# Antibody Fv mutations against a Bacteroidota acylphosphatase

The target was an acylphosphatase from unclassified Bacteroidota (residues unprefixed): MNSVSRVRIVITGNAQRVGFRHRAFQAAVALGITGKAMYVDQSLVIEAEGNDSDLGMFISWCHKGPAGSVIDNIEVVAIEKLHSKSFDIVSGVLAAKPLVTINV

The starting Fv (heavy chain H:, light chain L:, each numbered sequentially) was: VH: EVQLQQSGPDLVKPGASVKISCKTSGYTFTDNSMHWVKQSHGKSLEWIGGIYPDSGRTSYNQKFKDKATMTVDKSSSTGYMELRSLTSEDSAVYYCTRIGFDDDSFTITVYWGQGTLVTVSS VL: DIQMTQTTSSLSASLGDRVTITCSASQGILFSLNWYQQKPDGTVKLLIYYASKLGSGVPSRFSGSGSGTDYSLTISNLEPEDIATYYCQQFLPYPWTFGGGTKLEIK

Modelled complex:
């Protein structure tokens, strides 16, 4: 009934320098969600894995965000489960890769 | 007690603008978001957008981004929505809503204003 | 955009009945669904949030269930004050969208 899923959440706007990744980690721990939070170019990208109901609550938190954040859009896409064991904060800002899903 | 008191009904001419107010009490205005909803005569409800009073941050439904402007006045705990370039299709009841999210319990509370009827005369 | 569909636009039932109102989403919404009650005078209140959690001050005869794309609101032991229109709303991605409503009448 309450299955486990993994989603990629892409938050656009000015989400940097407001502690968004750390607050996302706190929310994820509270909801039993695993995955990671990272900045990719000008976006905050969160991969979240957990029970569907807990994911819904986590995404609701993302709409609120921490104080000082500017959220223009939130996209949510289902992705393949990785069976993550923790929720990790990825340091720094990653460059977005080209749309090339080739032989890796 | 949480209350959202909207301004009274407006009868306006095509091409004009109207500004609806939503005065709040019974909660900390800056801790919660305010959203606006249109209800047309056919009973459809449409989300117009939301505003966070502490930062003024807004998110608009793309359908309304050229029609509606949301603002807040923190000193009076009042939100506003201005509708511009009015046509008969803008005749509707407009609601403000207050949405609270408790970070610790992940509880949601939602309160609605009483609605404001806007009628665009022929 | 996620389309929310309430296929039953109006429903008649007797006092004391159990009534179920359905709502479907065009894609999965991860339980991110609210139910609202709009009384004939236009007042609106939250009944259910996160598909199944009871809103503050809402009588326990109201309950919500469902998952994935299919959700329902159940009213047990129908009372006269339950005359209203009931709307579902998803709040997963923007824009937030509503079902078309189900008007409940008591015979």
């Amino acid at each position: 009934m309450n299955s486990v899923s993994r989603v990629r959440i892409v938050i656009t706007g000015n989400a940097q320098r407001v502690g968004f990744r750390h607050r996302a980690f706190q929310a994820a721990v509270a909801l039993g969600i695993t995955g990671k939070a990272m900045y990719v170019d000008q976006s905050l990208v969160i991969e979240a894995e957990g029970n569907d109901s807990d994911l819904g609550m986590f995404i609701s938190w993302c709409h609120k965000g921490p104080a000082g954040s500017v959220i223009d859009n939130i996209e949510v896409v289902a992705i393949e489960k990785l069976h993550s064991k923790s929720f990790d904060i990825v340091s720094g800002v990653l460059a977005a890769k080209p749309l090339v899903t080739i032989n890796v | 007690e949480v209350q959202l008191q909207q301004s009274g009904p407006d009868l306006v001419k095509p091409g004009a603008s109207v500004k609806i107010s939503c005065k709040t009490s019974g909660y900390t205005f800056t801790d919660n978001s305010m959203h606006w909803v249109k209800q047309s005569h056919g009973k459809s409800l449409e989300w117009i957008g939301g505003i966070y009073p502490d930062s003024g941050r807004t998110s608009y439904n793309q359908k309304f981004k050229d029609k509606a402007t949301m603002t807040v006045d923190k000193s009076s705990s009042t939100g506003y929505m201005e509708l511009r370039s009015l046509t008969s299709e803008d005749s509707a009841v407009y609601y403000c809503t207050r949405i609270g999210f408790d970070d610790d319990s992940f509880t949601i509370t939602v309160y609605w204003g009483q609605g404001t009827l806007v009628t665009v005369s022929s | 955009d996620i389309q929310m569909t309430q296929t039953t636009s109006s429903l008649s039932a007797s006092l004391g009945d159990r009534v179920t109102i359905t709502c479907s989403a065009s894609q999965g919404i991860l339980f991110s669904l609210n139910w609202y009650q709009q009384k004939p005078d236009g007042t609106v209140k939250l009944l259910i949030y996160y598909a199944s959690k009871l809103g503050s001050g809402v009588p326990s005869r109201f309950s919500g269930s469902g998952s994935g794309t299919d959700y329902s609101l159940t009213i047990s032991n129908l009372e006269p004050e339950d005359i209203a229109t009931y709307y579902c709303q998803q709040f997963l991605p923007y824009p937030w969208t509503f079902g078309g409503g189900t008007k409940l009448e008591i015979k």

All structures and binding effects described here were predicted by computation, and none was measured in a laboratory.

1. Applied to the starting design, L:Leu30→Arg was predicted to disfavor binding strongly. The CDR-L1 leucine had rested against target Asp52. Arginine might have paired with that acid, but the candidate could not be placed reliably, so its contacts were unknown. The starting Fv remained the working design.

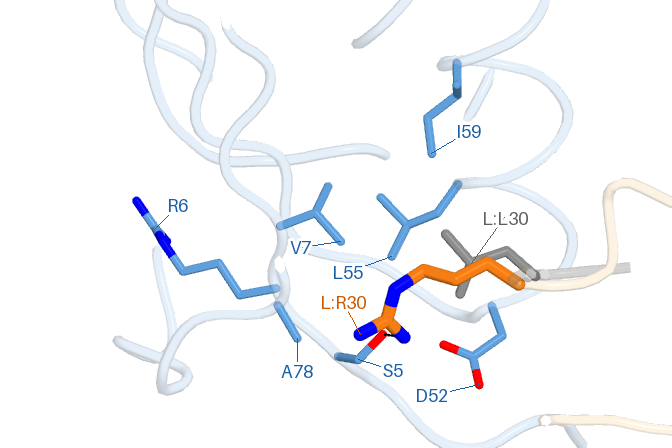
L:Leu30→Arg near target Asp52 and Leu55, with the old side chain in gray, the new one in orange and target residues in blue. The close-ups each come from a single predicted structure, whose polar contacts are dashed; the text counts only contacts that most of the models share.

2. H:Arg57→Phe was a probable large impairment. The CDR-H2 arginine had hydrogen-bonded to the backbone of target His63 and Lys64 and lain against Val70 and Ile71. No dependable complex emerged with phenylalanine, possibly because its ring cannot donate such bonds. Arginine was kept.

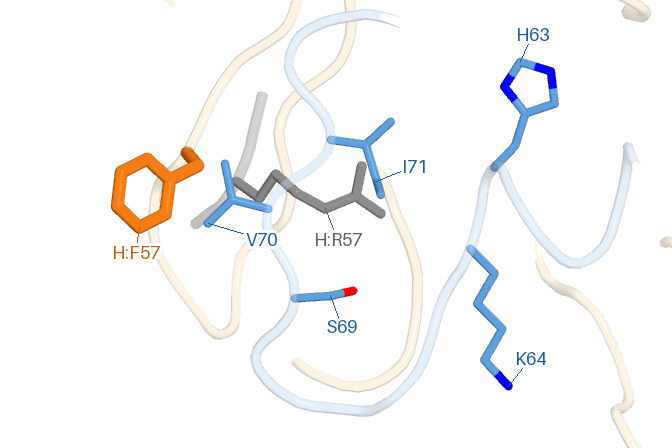
H:Arg57→Phe beside target His63, Lys64, Val70 and Ile71.

3. As a variant of the working design, the candidate with H:Arg57→Thr, H:Phe106→Leu and L:Pro93→Gly was predicted to be a much weaker binder and was dropped. Besides the arginine, it gave up a CDR-H3 ring that had covered target Ala27, Ala30, Leu31 and Met57, and a CDR-L3 proline that had grazed His63 and Ile74. Its placement was uncertain, and no single mutation could be blamed.

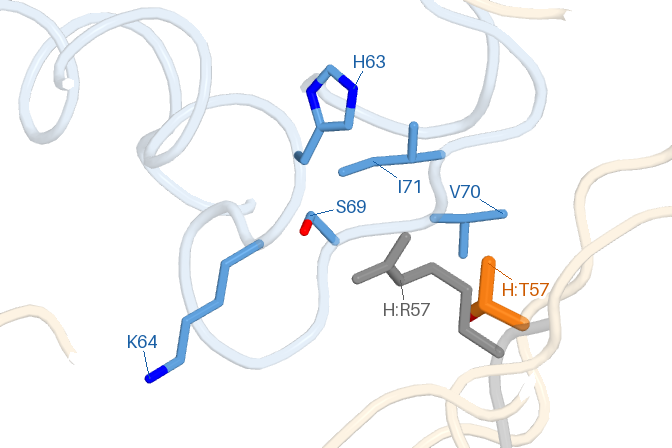
H:Arg57→Thr with target His63, Lys64, Val70 and Ile71.

4. Under H:Arg57→Asp, the interface was expected to become much weaker, and the mutation was discarded. No clear binding mode was found. Aspartate is short and normally accepts hydrogen bonds, so it probably could not replace arginine as a donor to the target's backbone carbonyls.

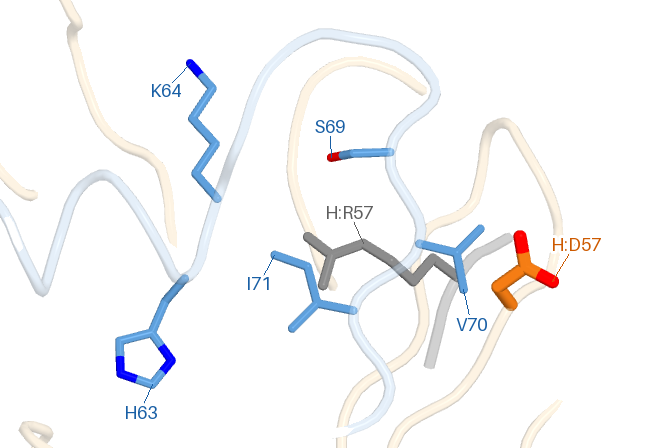
H:Arg57→Asp near target His63, Lys64 and Ile71.

5. Applied to the working design, H:Arg57→Tyr was computed to disfavor binding strongly. Tyrosine offered both bulk and a hydrogen-bond donor, yet its complex was also unresolved. Taken with phenylalanine and aspartate, this suggested that the site suited arginine's flexible reach and positive charge, and arginine stayed.

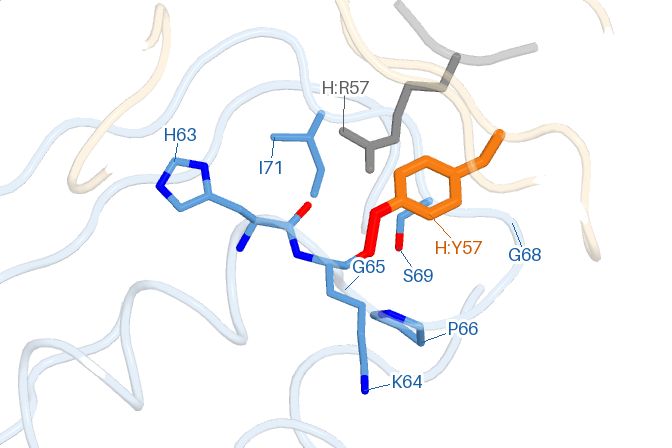
H:Arg57→Tyr among target His63, Lys64, Pro66 and Ser69.

6. L:Tyr50→Leu was a probable impairment and was not kept. The CDR-L2 tyrosine had lain against target Met57 and Ser60 and hydrogen-bonded to the serine, whereas leucine reached only Met57. H:Phe101 gained contact with Met57, which apparently did not offset the missing ring and hydroxyl.

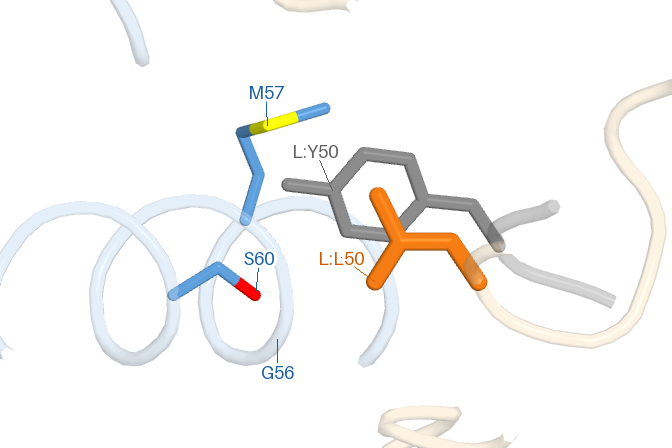
L:Tyr50→Leu beside target Gly56, Met57 and Ser60.

7. The L:Leu30→His variant was modelled as a much weaker binder and was set aside. It had no trustworthy placement to show whether the contact with target Asp52 survived. As with arginine, a polar side chain seemed a poor substitute for leucine's nonpolar surface, even beside an acid.

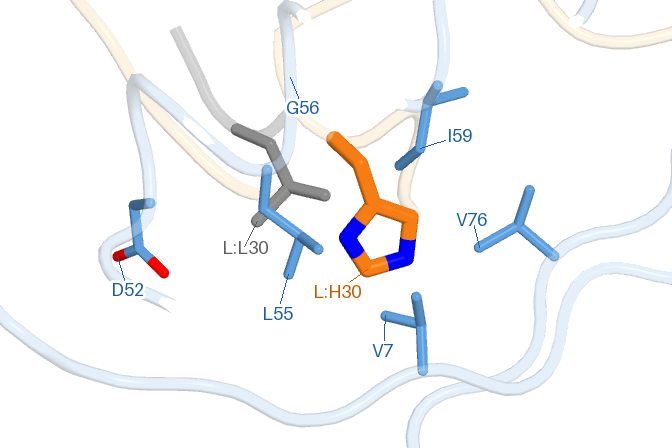
L:Leu30→His near target Asp52, Leu55 and Ile59.

8. Under L:Leu92→Ser, the interface was predicted to weaken greatly, so leucine was retained. This CDR-L3 residue had pressed against target Ile59 while its backbone hydrogen-bonded to His63. The candidate's position could not be established. Because serine has the same backbone groups, lost hydrophobic bulk was the likelier cause.

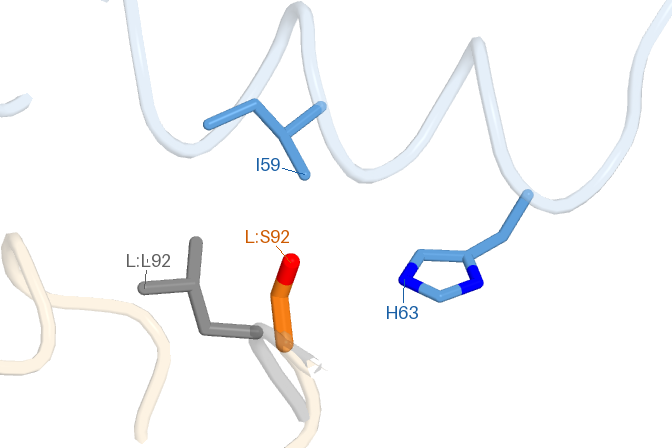
L:Leu92→Ser, overlaid on the working design's pose, with target Ile59 and His63.

9. Applied to the working design, L:Ser32→Asp was expected to disfavor binding strongly and was dropped. The small CDR-L1 serine had only brushed Gly56 in a target helix. No reliable complex was obtained, but a carboxylate so near the helix may have been crowded or cut off from water.

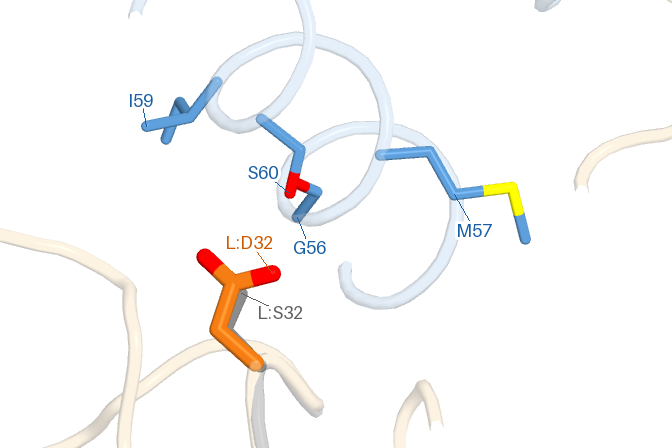
L:Ser32→Asp, overlaid on the working design's pose, with target Gly56, Met57 and Ser60.

10. L:Ser32→Asn was a probable impairment. Asparagine sat against target Gly56 and formed hydrogen bonds to its backbone and to Ser60, so the contacts did not explain the decline. Both replacements tried here were larger than serine, hinting at limited room. Serine stayed.

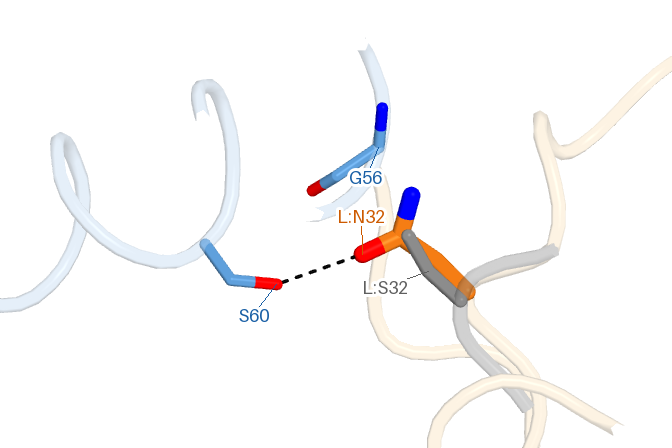
L:Ser32→Asn beside target Gly56 and Ser60.

11. The candidate combining H:Ser59→Asn, L:Tyr50→Val and L:Leu92→His was predicted to be a much weaker binder and was discarded. H:Ser59, in CDR-H2, had hydrogen-bonded to the backbone of target Ile71, while the light-chain pair had engaged the helix from Met57 to His63. The new contacts could not be determined, nor the three effects separated.

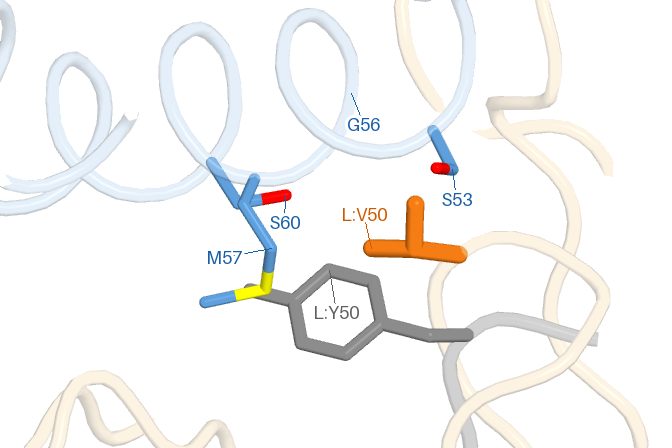
L:Tyr50→Val near target Ser53, Met57 and Ser60.

12. Under L:Leu30→Ala, the modelled interface became much weaker, and leucine was again kept. The binding geometry was uncertain, but alanine was probably too short to reproduce the packing at target Asp52. Together with arginine and histidine, it suggested that leucine's size and shape mattered along with its nonpolar character.

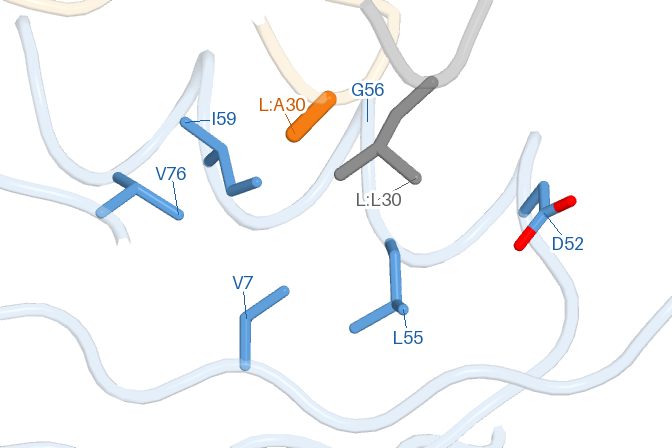
L:Leu30→Ala with target Asp52, Leu55 and Ile59.

13. Applied to the working design, H:Tyr52→Leu was predicted to disfavor binding and was not adopted. The CDR-H2 tyrosine had hydrogen-bonded to the backbone of target His63. Leucine's lack of a hydroxyl was a plausible reason, although the candidate could not be positioned well enough to check.

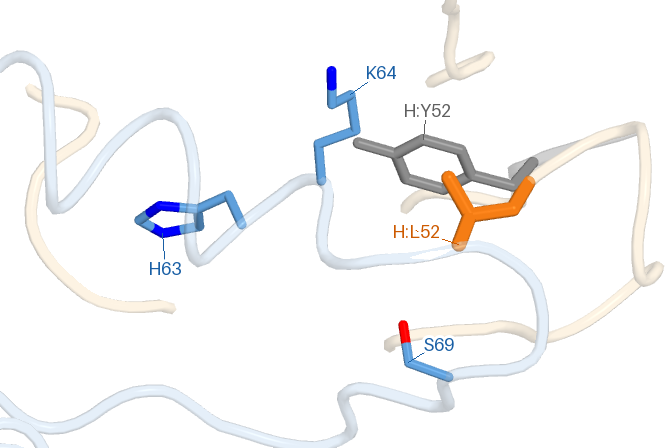
H:Tyr52→Leu near target His63, Lys64 and Ser69.

14. L:Trp96→Phe was a probable improvement and entered the working design. The CDR-L3 tryptophan had made only glancing contact with target His63, whereas phenylalanine settled against it. H:Asp103, the salt-bridge partner of target Lys64, also gained packing with that lysine. The smaller ring may have allowed a closer fit.

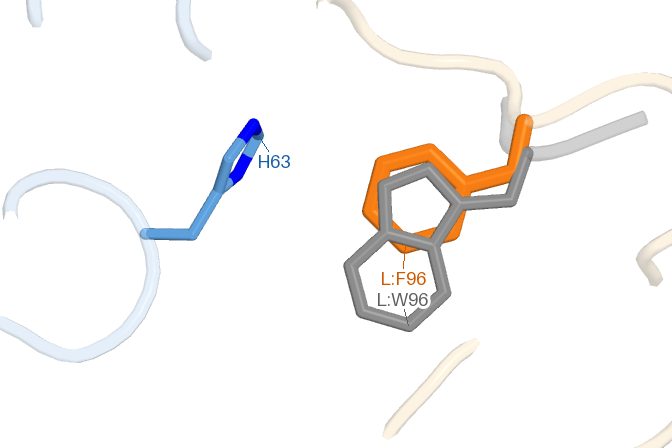
L:Trp96→Phe beside target His63.

15. As a variant of the working design, H:Phe101→Ala was computed to be a weaker binder and was dropped. The CDR-H3 phenylalanine had lain across target Ser60, Trp61 and Lys64, with a hydrogen bond from its backbone to Lys64. Alanine scarcely reached the lysine. H:Asp103 also lost its packing with Lys64, as did H:Phe106 with Ala30, suggesting that bulk here helped seat the whole loop.

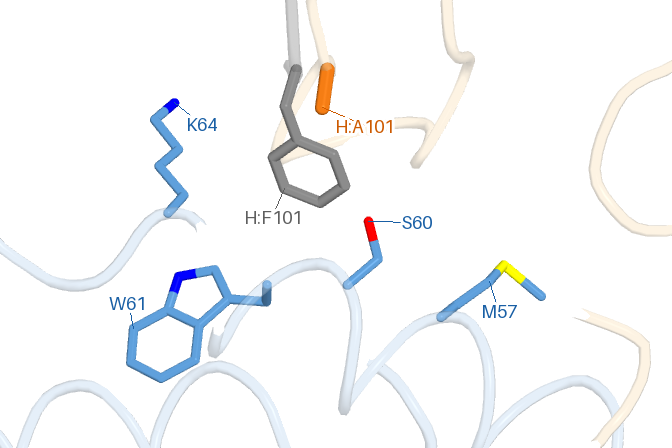
H:Phe101→Ala among target Met57, Ser60, Trp61 and Lys64.

16. Under H:Ser59→Asp, the interface was expected to weaken, so serine remained. The hydrogen bond to the backbone of target Ile71 gave way to a marginal contact, and L:Tyr94 lost a hydrogen bond to His63. Serine's hydroxyl can donate to a backbone carbonyl, which aspartate's carboxylate probably could not.

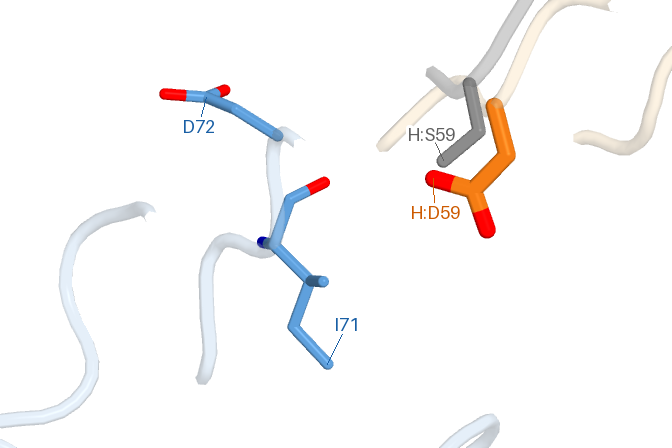
H:Ser59→Asp beside target Ile71 and Asp72.

17. Applied together, H:Ile99→Tyr, H:Phe101→Leu and L:Tyr94→Arg were predicted to favor binding, and all three were carried forward. In CDR-H3, H:Tyr99 skimmed target Ser60 where isoleucine had made no steady contact, and H:Leu101 preserved the phenylalanine's contacts. In CDR-L3, L:Tyr94 had hydrogen-bonded to His63 and lain against it and Asn73. Arginine kept the His63 contacts, packed against Ile71, bonded to the backbones of both, and added a backbone-to-backbone hydrogen bond with Ile74. CDR-H2 also rearranged: H:Tyr52 traded packing at Lys64 for Val70, H:Ser59 touched Asp72 and bonded to its backbone, and H:Arg57 lost its His63 bond and Ile71 packing. The new arginine's bonds may have helped, but no candidate isolated any of these mutations.

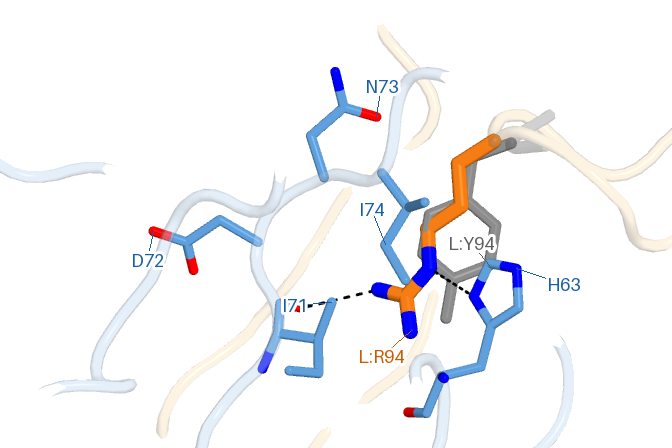
L:Tyr94→Arg with target His63, Ile71, Asn73 and Ile74.

18. L:Pro93→Leu was a probable improvement and joined the working design. Proline had only grazed target His63 and Ile74, while leucine reached Val76 on a target strand, and L:Phe31 gained contact with Asn2. The added packing apparently outweighed the loss of the H:Ser59 contacts with Asp72 and of a hydrogen bond between the L:Phe91 backbone and His63.

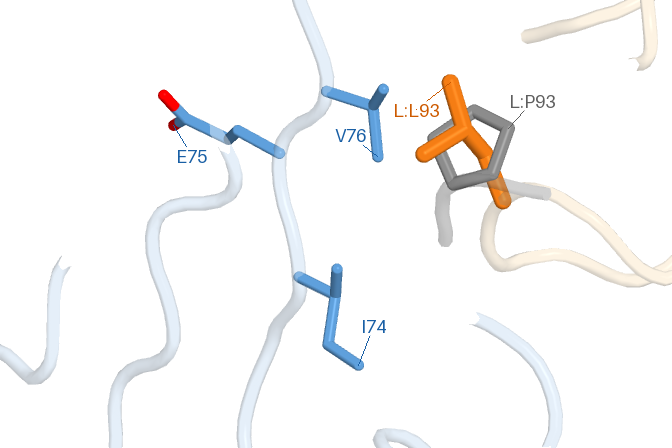
L:Pro93→Leu beside target Ile74, Glu75 and Val76.

Candidate 18 was the best overall, with a confidently modelled interface and far better predicted binding than the start. It carried H:Ile99→Tyr, H:Phe101→Leu, L:Pro93→Leu, L:Tyr94→Arg and L:Trp96→Phe.

Its sequence was: VH: EVQLQQSGPDLVKPGASVKISCKTSGYTFTDNSMHWVKQSHGKSLEWIGGIYPDSGRTSYNQKFKDKATMTVDKSSSTGYMELRSLTSEDSAVYYCTRYGLDDDSFTITVYWGQGTLVTVSS VL: DIQMTQTTSSLSASLGDRVTITCSASQGILFSLNWYQQKPDGTVKLLIYYASKLGSGVPSRFSGSGSGTDYSLTISNLEPEDIATYYCQQFLLRPFTFGGGTKLEIK

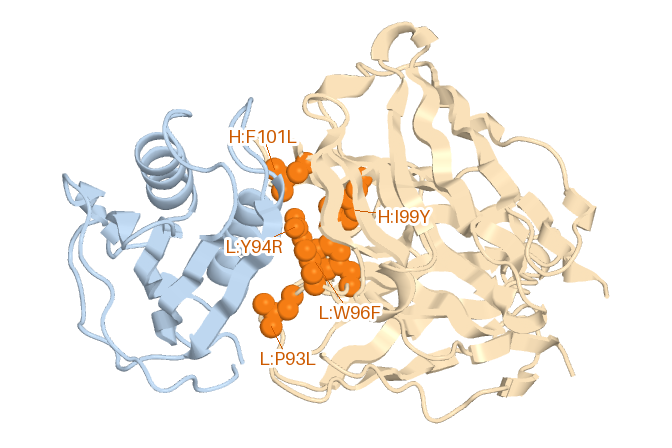
The whole final complex, with the target in pale blue, the binder in pale orange and side chains that differ from the start as orange spheres.

The predictions favored a binder that covered the target helix from Asp52 to Lys64 with well-fitting hydrophobic side chains. These were leucine at L:30 and L:92, tyrosine at L:50, phenylalanine rather than tryptophan at L:96, and leucine or phenylalanine at H:101. L:Leu93 extended that coverage to Val76. In the final model, L:Phe31 and L:Phe91 also lined the helix, H:Phe106 covered the patch around Ala27, Ala30 and Leu31, and H:Asp103 paired with Lys64, although none of these four was varied alone.

Around target His63 and the stretch from Val70 to Asp72, the predictions favored hydrogen-bond donors. H:Tyr52 bonded to the His63 backbone, H:Arg57 ended in a salt bridge with Asp72, and L:Arg94, tested only in combination, linked His63 to Ile71. They disfavored aspartate at H:57, H:59 or L:32, aromatic rings at H:57, and leucine in place of the tyrosines at H:52 and L:50. They also went against arginine or histidine at L:30, small side chains at L:30, L:92 or H:101, and enlarging L:Ser32, even when that added hydrogen bonds.